Shaping a nanobody against a Bradyrhizobium NTF2 family protein

The target is a nuclear transport factor 2 family protein from an unclassified Bradyrhizobium, possibly one domain of it: MIERSHSDESAATIRELRSLSNVAIASREIQDILAIMHEDIKVITSYGKVHDGVGDAGQAFAKAFADPDFVTYLRQPLSIDVQGLEAAEVGNWSGEWKKEKIGGTYLARWSRGAKGWLVVAELFIPSARTSLGLS

The starting binder is a 117-residue nanobody: QVQLQESGGGLVQPGGSLRLSCAASGSDISNLNVGWYRQAPGKQREPVAISTRSGYIFYAEPVKGRFTISRDNAQNKVYLQMNSLKPEDTAVYYCWLFSRSTQRSSWGQGTQVTVSS

Predicted structure:
Amino acid sequence: MIERSHSDESAATIRELRSLSNVAIASREIQDILAIMHEDIKVITSYGKVHDGVGDAGQAFAKAFADPDFVTYLRQPLSIDVQGLEAAEVGNWSGEWKKEKIGGTYLARWSRGAKGWLVVAELFIPSARTSLGLS
Amino acid sequence: QVQLQESGGGLVQPGGSLRLSCAASGSDISNLNVGWYRQAPGKQREPVAISTRSGYIFYAEPVKGRFTISRDNAQNKVYLQMNSLKPEDTAVYYCWLFSRSTQRSSWGQGTQVTVSS
């Protein structure tokens, strides 16, 4: 199926960009984290706080990196559905600190423009449980 | 135009070691993100190790402490040293290059790694 091969390439690109974002977070490279974000990105955190714009997102990462207990965030795509120049990503996220790991499900919207695929919105939903560790 | 050739796969006993090599041609890897992905039967292709253009290195959790990625920009090669191999490491391993500026990737044809008695 010809049209499916173009969508498969776009989904693969988005997975690769997400992998590089995970590397950038682990490496504290804010510029590389922001490089996949649209300037007008909207992020709803697992606490319900809204970050509006890539600058606000960057400050949130800078604040996380200033915490000496912070280890990393990880975003792992489960599915990516591409429709033309738009894509929907569903995945699992985790946040890790030295004494705590939390996680849940996220949704992300991607759009392809002149600069390639960029994340335009993210929603992080926390897991409802949790005992002594992450699940 | 970019071509990737993996080598170094094979059959090895648990606890053994292998060194994968990837020779790139048609592009200079010094400005690229490079890495290794793997795909086991019935599973999605997953990242194993990534060396970014800026020199940062990422390892997937199951391989931390056992695998080491390196690159030789002068020879245009990427390596994966795989120690303390386990049966769950059995997969086809793919060399991977990615340009952030074009958002284009290149993949090798893969090399089989089988860890079995």

The site is mostly helical. The target's Leu17, Leu20 and Val23 form a hydrophobic strip, bordered by the acidic Glu16, Glu29 and Asp32, with Trp117 on a nearby strand. The binder's CDR1 meets Leu20, its CDR2 covers Val23 and reaches Glu29, and its CDR3 spans Glu16, Leu17, Leu20, Asp32 and Trp117. Numbering is sequential along each chain and follows no antibody scheme.

All structures and outcomes here are computed, with no experiment behind them. Each variant is made from, and compared with, the running best, initially the starting binder.

1. Would F58Y leave predicted binding unaffected? Yes, essentially. The binder's Phe58, in CDR2, rests against the target's Val23, and tyrosine does the same. Its added hydroxyl finds no hydrogen-bond partner on the target, so the ring appears to do the work in both cases. The starting binder remains the running best.

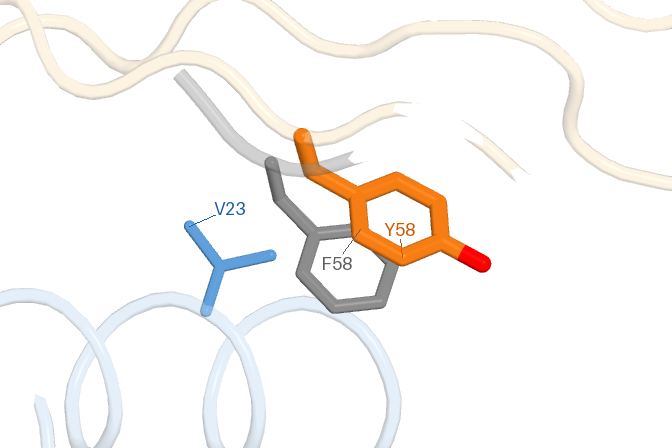
F58Y beside the target's Val23, with the old side chain in gray, the new one in orange and target residues in blue. The close-ups each come from a single predicted structure, whose polar contacts are dashed; the text goes by what most predictions agree on, which may be fewer bonds.

2. Does predicted binding go down after T52L? Yes, sharply. The binder's Thr52, also in CDR2, lies against the target's Val23. Leucine seems a natural partner for valine, yet the variant cannot be placed reliably on the target. The larger side chain may not fit among its present neighbors, and the mutation is dropped.

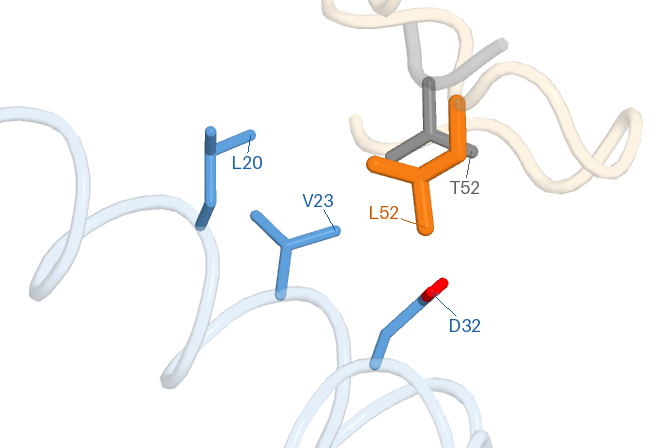
T52L with the target's Leu20, Val23 and Asp32.

3. Is binding predicted to be tighter or looser after Q103E? Much looser. The binder's Gln103, in CDR3, touches the target's Leu17, Gly116 and Trp117 and hydrogen-bonds to the Trp117 backbone. Glutamate keeps that bond and gains a salt bridge to the target's Arg112 and contact with Thr13, but leaves Leu17. The binder's Arg100 also stops nestling against Asp32. Partly burying a charge may cost more than the salt bridge returns, so Gln103 stays.

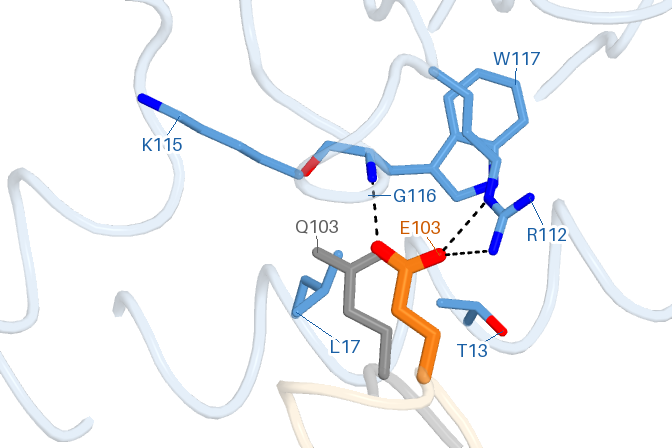
Q103E among the target's Thr13, Leu17, Arg112, Gly116 and Trp117.

4. Does N33D + F98W + S105N undermine the running best's predicted binding? Yes, severely. Beforehand, the binder's Asn33 in CDR1 touches the target's Leu20, while in CDR3 Phe98 covers Glu16, Leu17 and Leu20 and Ser105 hydrogen-bonds to Glu16. Afterward, no trustworthy arrangement emerges. Extra bulk or a new negative charge near an acidic surface could be responsible, but no single mutation can be blamed. None is kept.

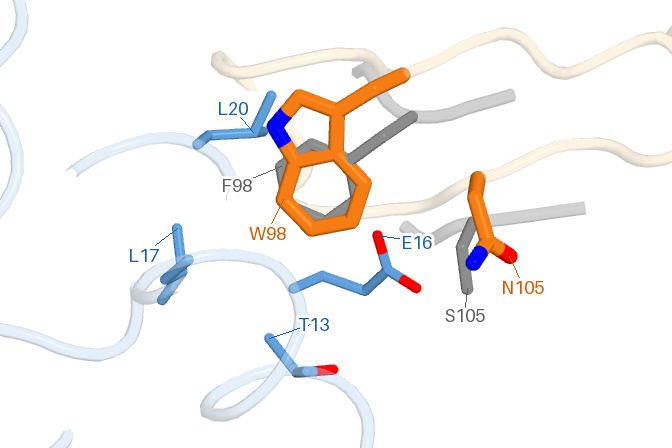
F98W + S105N with the target's Thr13, Glu16, Leu17 and Leu20.

5. Is it true that Y56K + F58I + F98M leaves predicted binding unchanged? Yes, more or less. In CDR2, Lys56 lies along the target's Ser27 and Glu29 as tyrosine does, though without the hydrogen bond to Glu29, and Ile58 still meets Val23. Met98 keeps Glu16 and Leu17 but lets go of Leu20. These aromatic rings seem replaceable as a group, although gains and losses could be canceling. The running best stands.

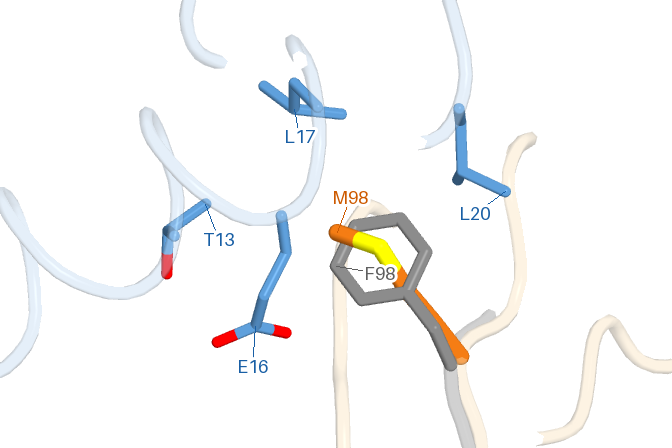
F98M with the target's Thr13, Glu16, Leu17 and Leu20.

6. After N33M, is binding expected to fall? Yes, a long way. The binder's Asn33 sits against the target's Leu20, so a hydrophobic replacement sounds reasonable, but methionine leaves the complex without a dependable model. The short, neutral asparagine may suit the space or support the loop's shape, and it stays.

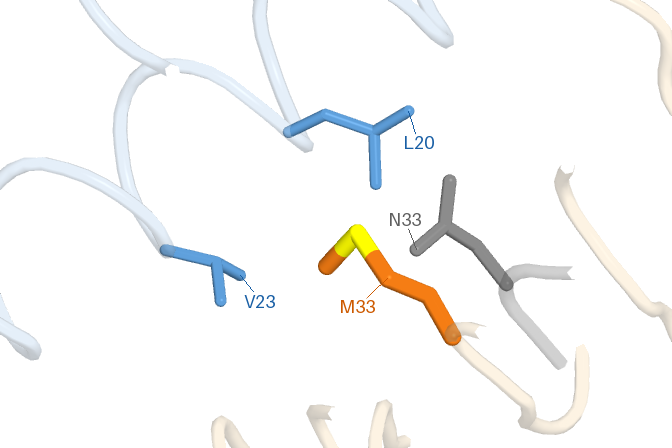
N33M near the target's Leu20 and Val23.

7. Tighter or looser predicted binding after S105D? Far looser. The binder's Ser105 hydrogen-bonds to the target's Glu16, and with aspartate the binder finds no convincing placement. Replacing a hydroxyl with a carboxylate beside another carboxylate probably brings repulsion. The variant is set aside.

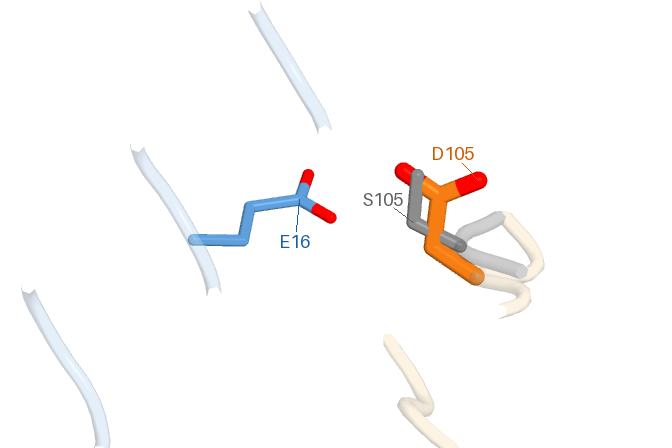
S105D beside the target's Glu16.

8. Does S105G undermine what the running best does against the target? No, it is predicted to build on it. Glycine gives up serine's hydrogen bond and only grazes the target's Glu16. Meanwhile the binder's Tyr56 trades Glu29 for Val23 and Ala26, and Thr52 eases away from Val23. Removing the side chain may let the whole binder settle more comfortably, which would be worth more than that bond. This variant becomes the running best.

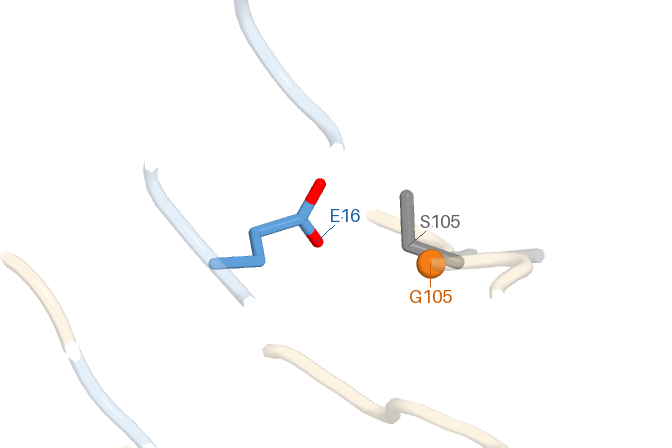
S105G beside the target's Glu16.

9. Would I50L leave predicted binding as it is? No, binding would drop. The binder's Ile50, in CDR2, presses against the target's Val23, whereas leucine merely brushes Val23 and Ser19. A hydrogen bond from the binder's Gln44 to the target's Arg15 also disappears. The two side chains are isomers, so branching probably matters more than hydrophobicity here. Ile50 is retained.

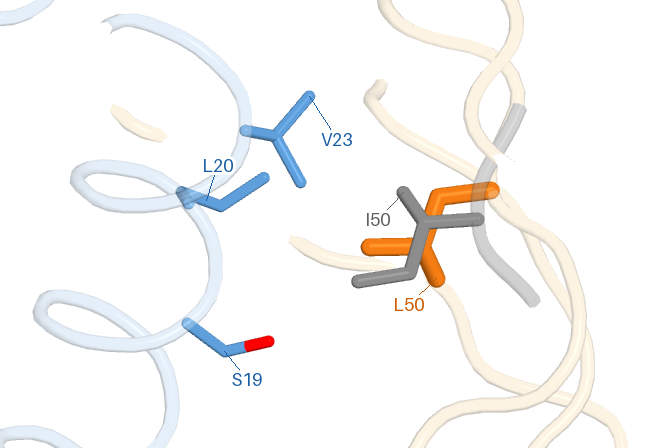
I50L with the target's Ser19, Leu20 and Val23.

10. Does predicted binding decline with N33Y + Y56W + R100Y? Yes, it does. Tyr33 keeps the target's Leu20 and adds a hydrogen bond to Asp32. Trp56 exchanges Val23 and Ala26 for Glu29. Tyr100, in CDR3, touches Asp32 and Ala35 but lacks arginine's contact with Leu20 and its positive charge. The binder's framework also loses hydrogen bonds to the target's Arg15, Ser19 and Leu78. The added rings may disturb the overall fit, though their separate effects are unknown, and none is carried forward.

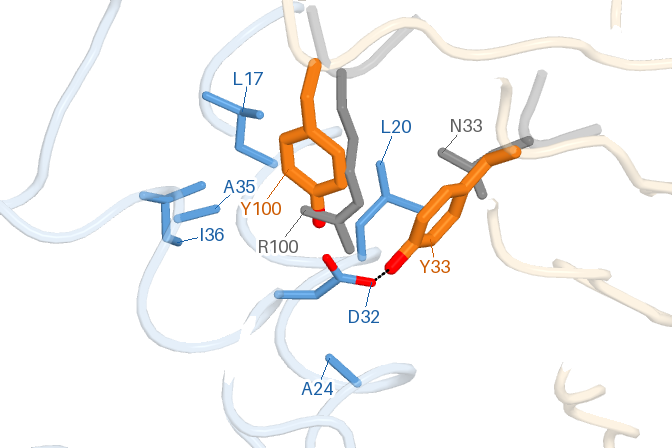
N33Y + R100Y with the target's Leu17, Leu20, Ala24, Asp32, Ala35 and Ile36.

11. Is binding computed to be tighter or looser after T52L + Y56S + F58Y? Tighter. Leu52 sits firmly against the target's Val23, which threonine has only skimmed since S105G. Ser56 leaves Val23, Ala26 and Ser27 and hydrogen-bonds to Glu29, while Tyr58 keeps Val23 and Ala26. The binder's Pro47 joins in at Val23, and its Arg100 regains the starting binder's salt bridge to Asp32.

T52L alone fared very poorly, so context matters. Shrinking residue 56 may make room for leucine, but Tyr58 and Gly105 also differ from that earlier variant. All three mutations enter the running best.

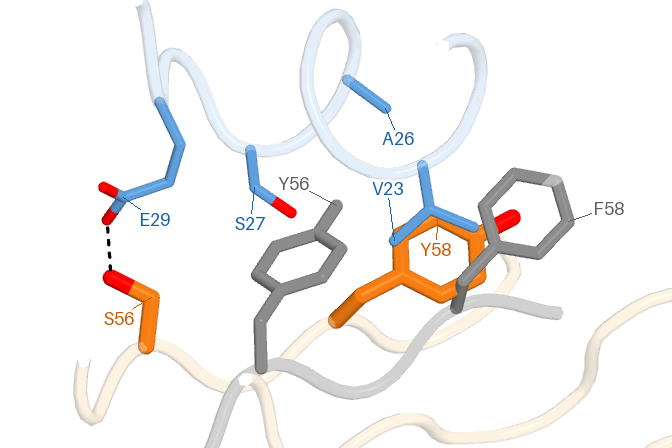
Y56S + F58Y with the target's Val23, Ala26, Ser27 and Glu29.

12. Does I50Y + Y58P + G105V weaken the running best's predicted hold? Yes, greatly. Tyr50 keeps the target's Val23 and hydrogen-bonds to Ser19, Pro58 keeps Val23 but loses Ala26, and Val105 reaches Thr13 and Leu17. The binder moves on the target, and its Asn33, Tyr37 and Pro47 lose their respective contacts with Leu20, Ser19 and Val23. Bulk at 50 or 105, or proline's constraint on the backbone, could be the cause. The variant is discarded.

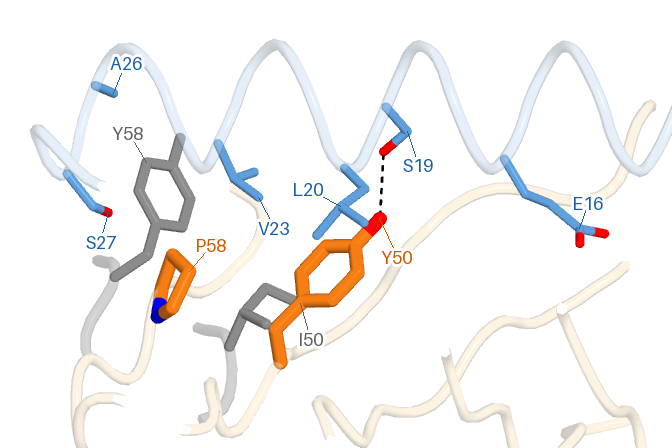
I50Y + Y58P with the target's Glu16, Ser19, Leu20, Val23, Ala26 and Ser27.

13. Is predicted binding indifferent to F98Y? No, it drops. Tyrosine keeps phenylalanine's contacts with the target's Leu17 and Leu20 but loses Glu16. The binder's Trp96 gains Leu20, while its Asn33, Leu52 and Ser56 draw back from Leu20, Val23 and Glu29, respectively. A hydroxyl on a rigid ring may be awkward to accommodate here. Phe98 stays.

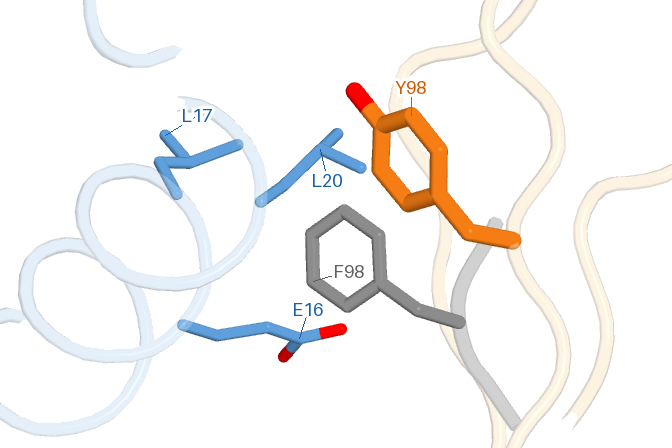
F98Y with the target's Glu16, Leu17 and Leu20.

14. Does predicted binding go down after F98R? No, it stays about level. Arginine keeps only the target's Leu20, and the binder's Asn33, Leu52 and Ser56 draw back just as they do with tyrosine. Those losses therefore cannot by themselves explain tyrosine's result. Arginine's flexibility, or its charge near an acidic surface, may compensate, but the contacts do not show this. The running best is unchanged.

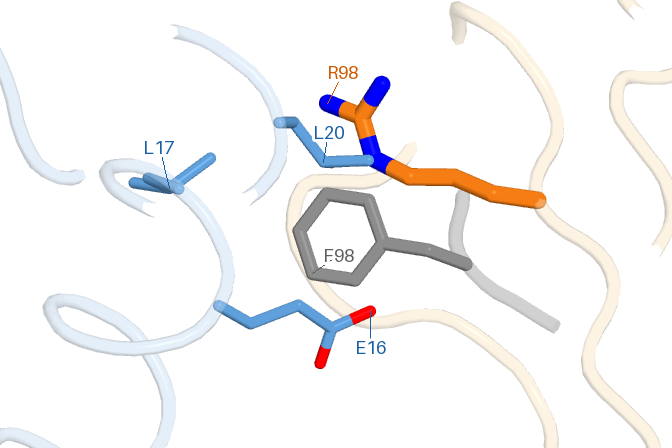
F98R with the target's Glu16, Leu17 and Leu20.

15. Tighter or looser predicted binding after R53N? Tighter. Residue 53 lies in the binder's CDR2 and makes no lasting contact with the target as either arginine or asparagine, so contacts offer no explanation. An indirect effect on the loop that carries Leu52 and Ser56 is possible. The mutation is kept.

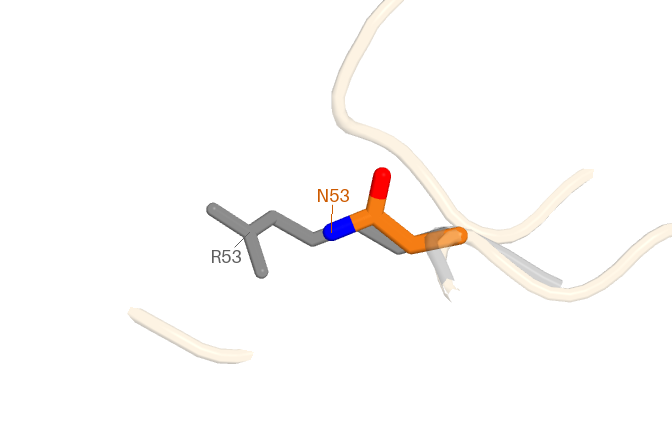
R53N, with no target residue close enough to be drawn.

The overall best design carries T52L + R53N + Y56S + F58Y + S105G. Its interface is modeled with confidence, and it is predicted to bind far better than the starting binder.

Its sequence is: QVQLQESGGGLVQPGGSLRLSCAASGSDISNLNVGWYRQAPGKQREPVAISLNSGSIYYAEPVKGRFTISRDNAQNKVYLQMNSLKPEDTAVYYCWLFSRSTQRGSWGQGTQVTVSS

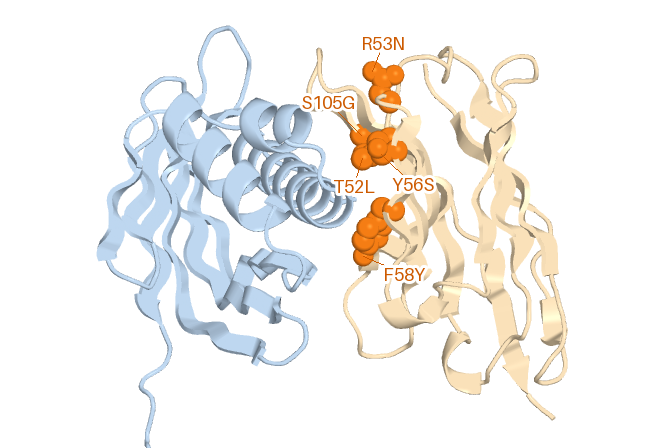
The final complex, with the target in pale blue, the binder in pale orange and the side chains that differ from the start as orange spheres.

What does this target want from a binder? The predictions favor a well-fitted hydrophobic cluster around the target's Val23, supplied by the binder's Pro47, Ile50, Leu52 and Tyr58. Isoleucine is preferred to leucine at 50, position 58 is more tolerant, and Leu52 is supported only alongside Ser56, Tyr58 and Gly105. Over the target's Leu17 and Leu20, they favor keeping the binder's compact Asn33 and its Phe98, although arginine at 98 does about as well.

Around that core, the favored design makes polar contacts from binder to target: Trp96 to Glu16, Tyr37 to Ser19, Ser56 to Glu29, Arg100 to Asp32 and a neutral Gln103 to the Trp117 backbone. Near the target's Glu16, the predictions prefer glycine at binder position 105, and away from the contact surface they prefer asparagine to arginine at 53. They argue against acidic side chains at 103 or 105, methionine at 33 and tyrosine at 98, and against assuming that an extra hydrogen bond or salt bridge improves the fit as a whole.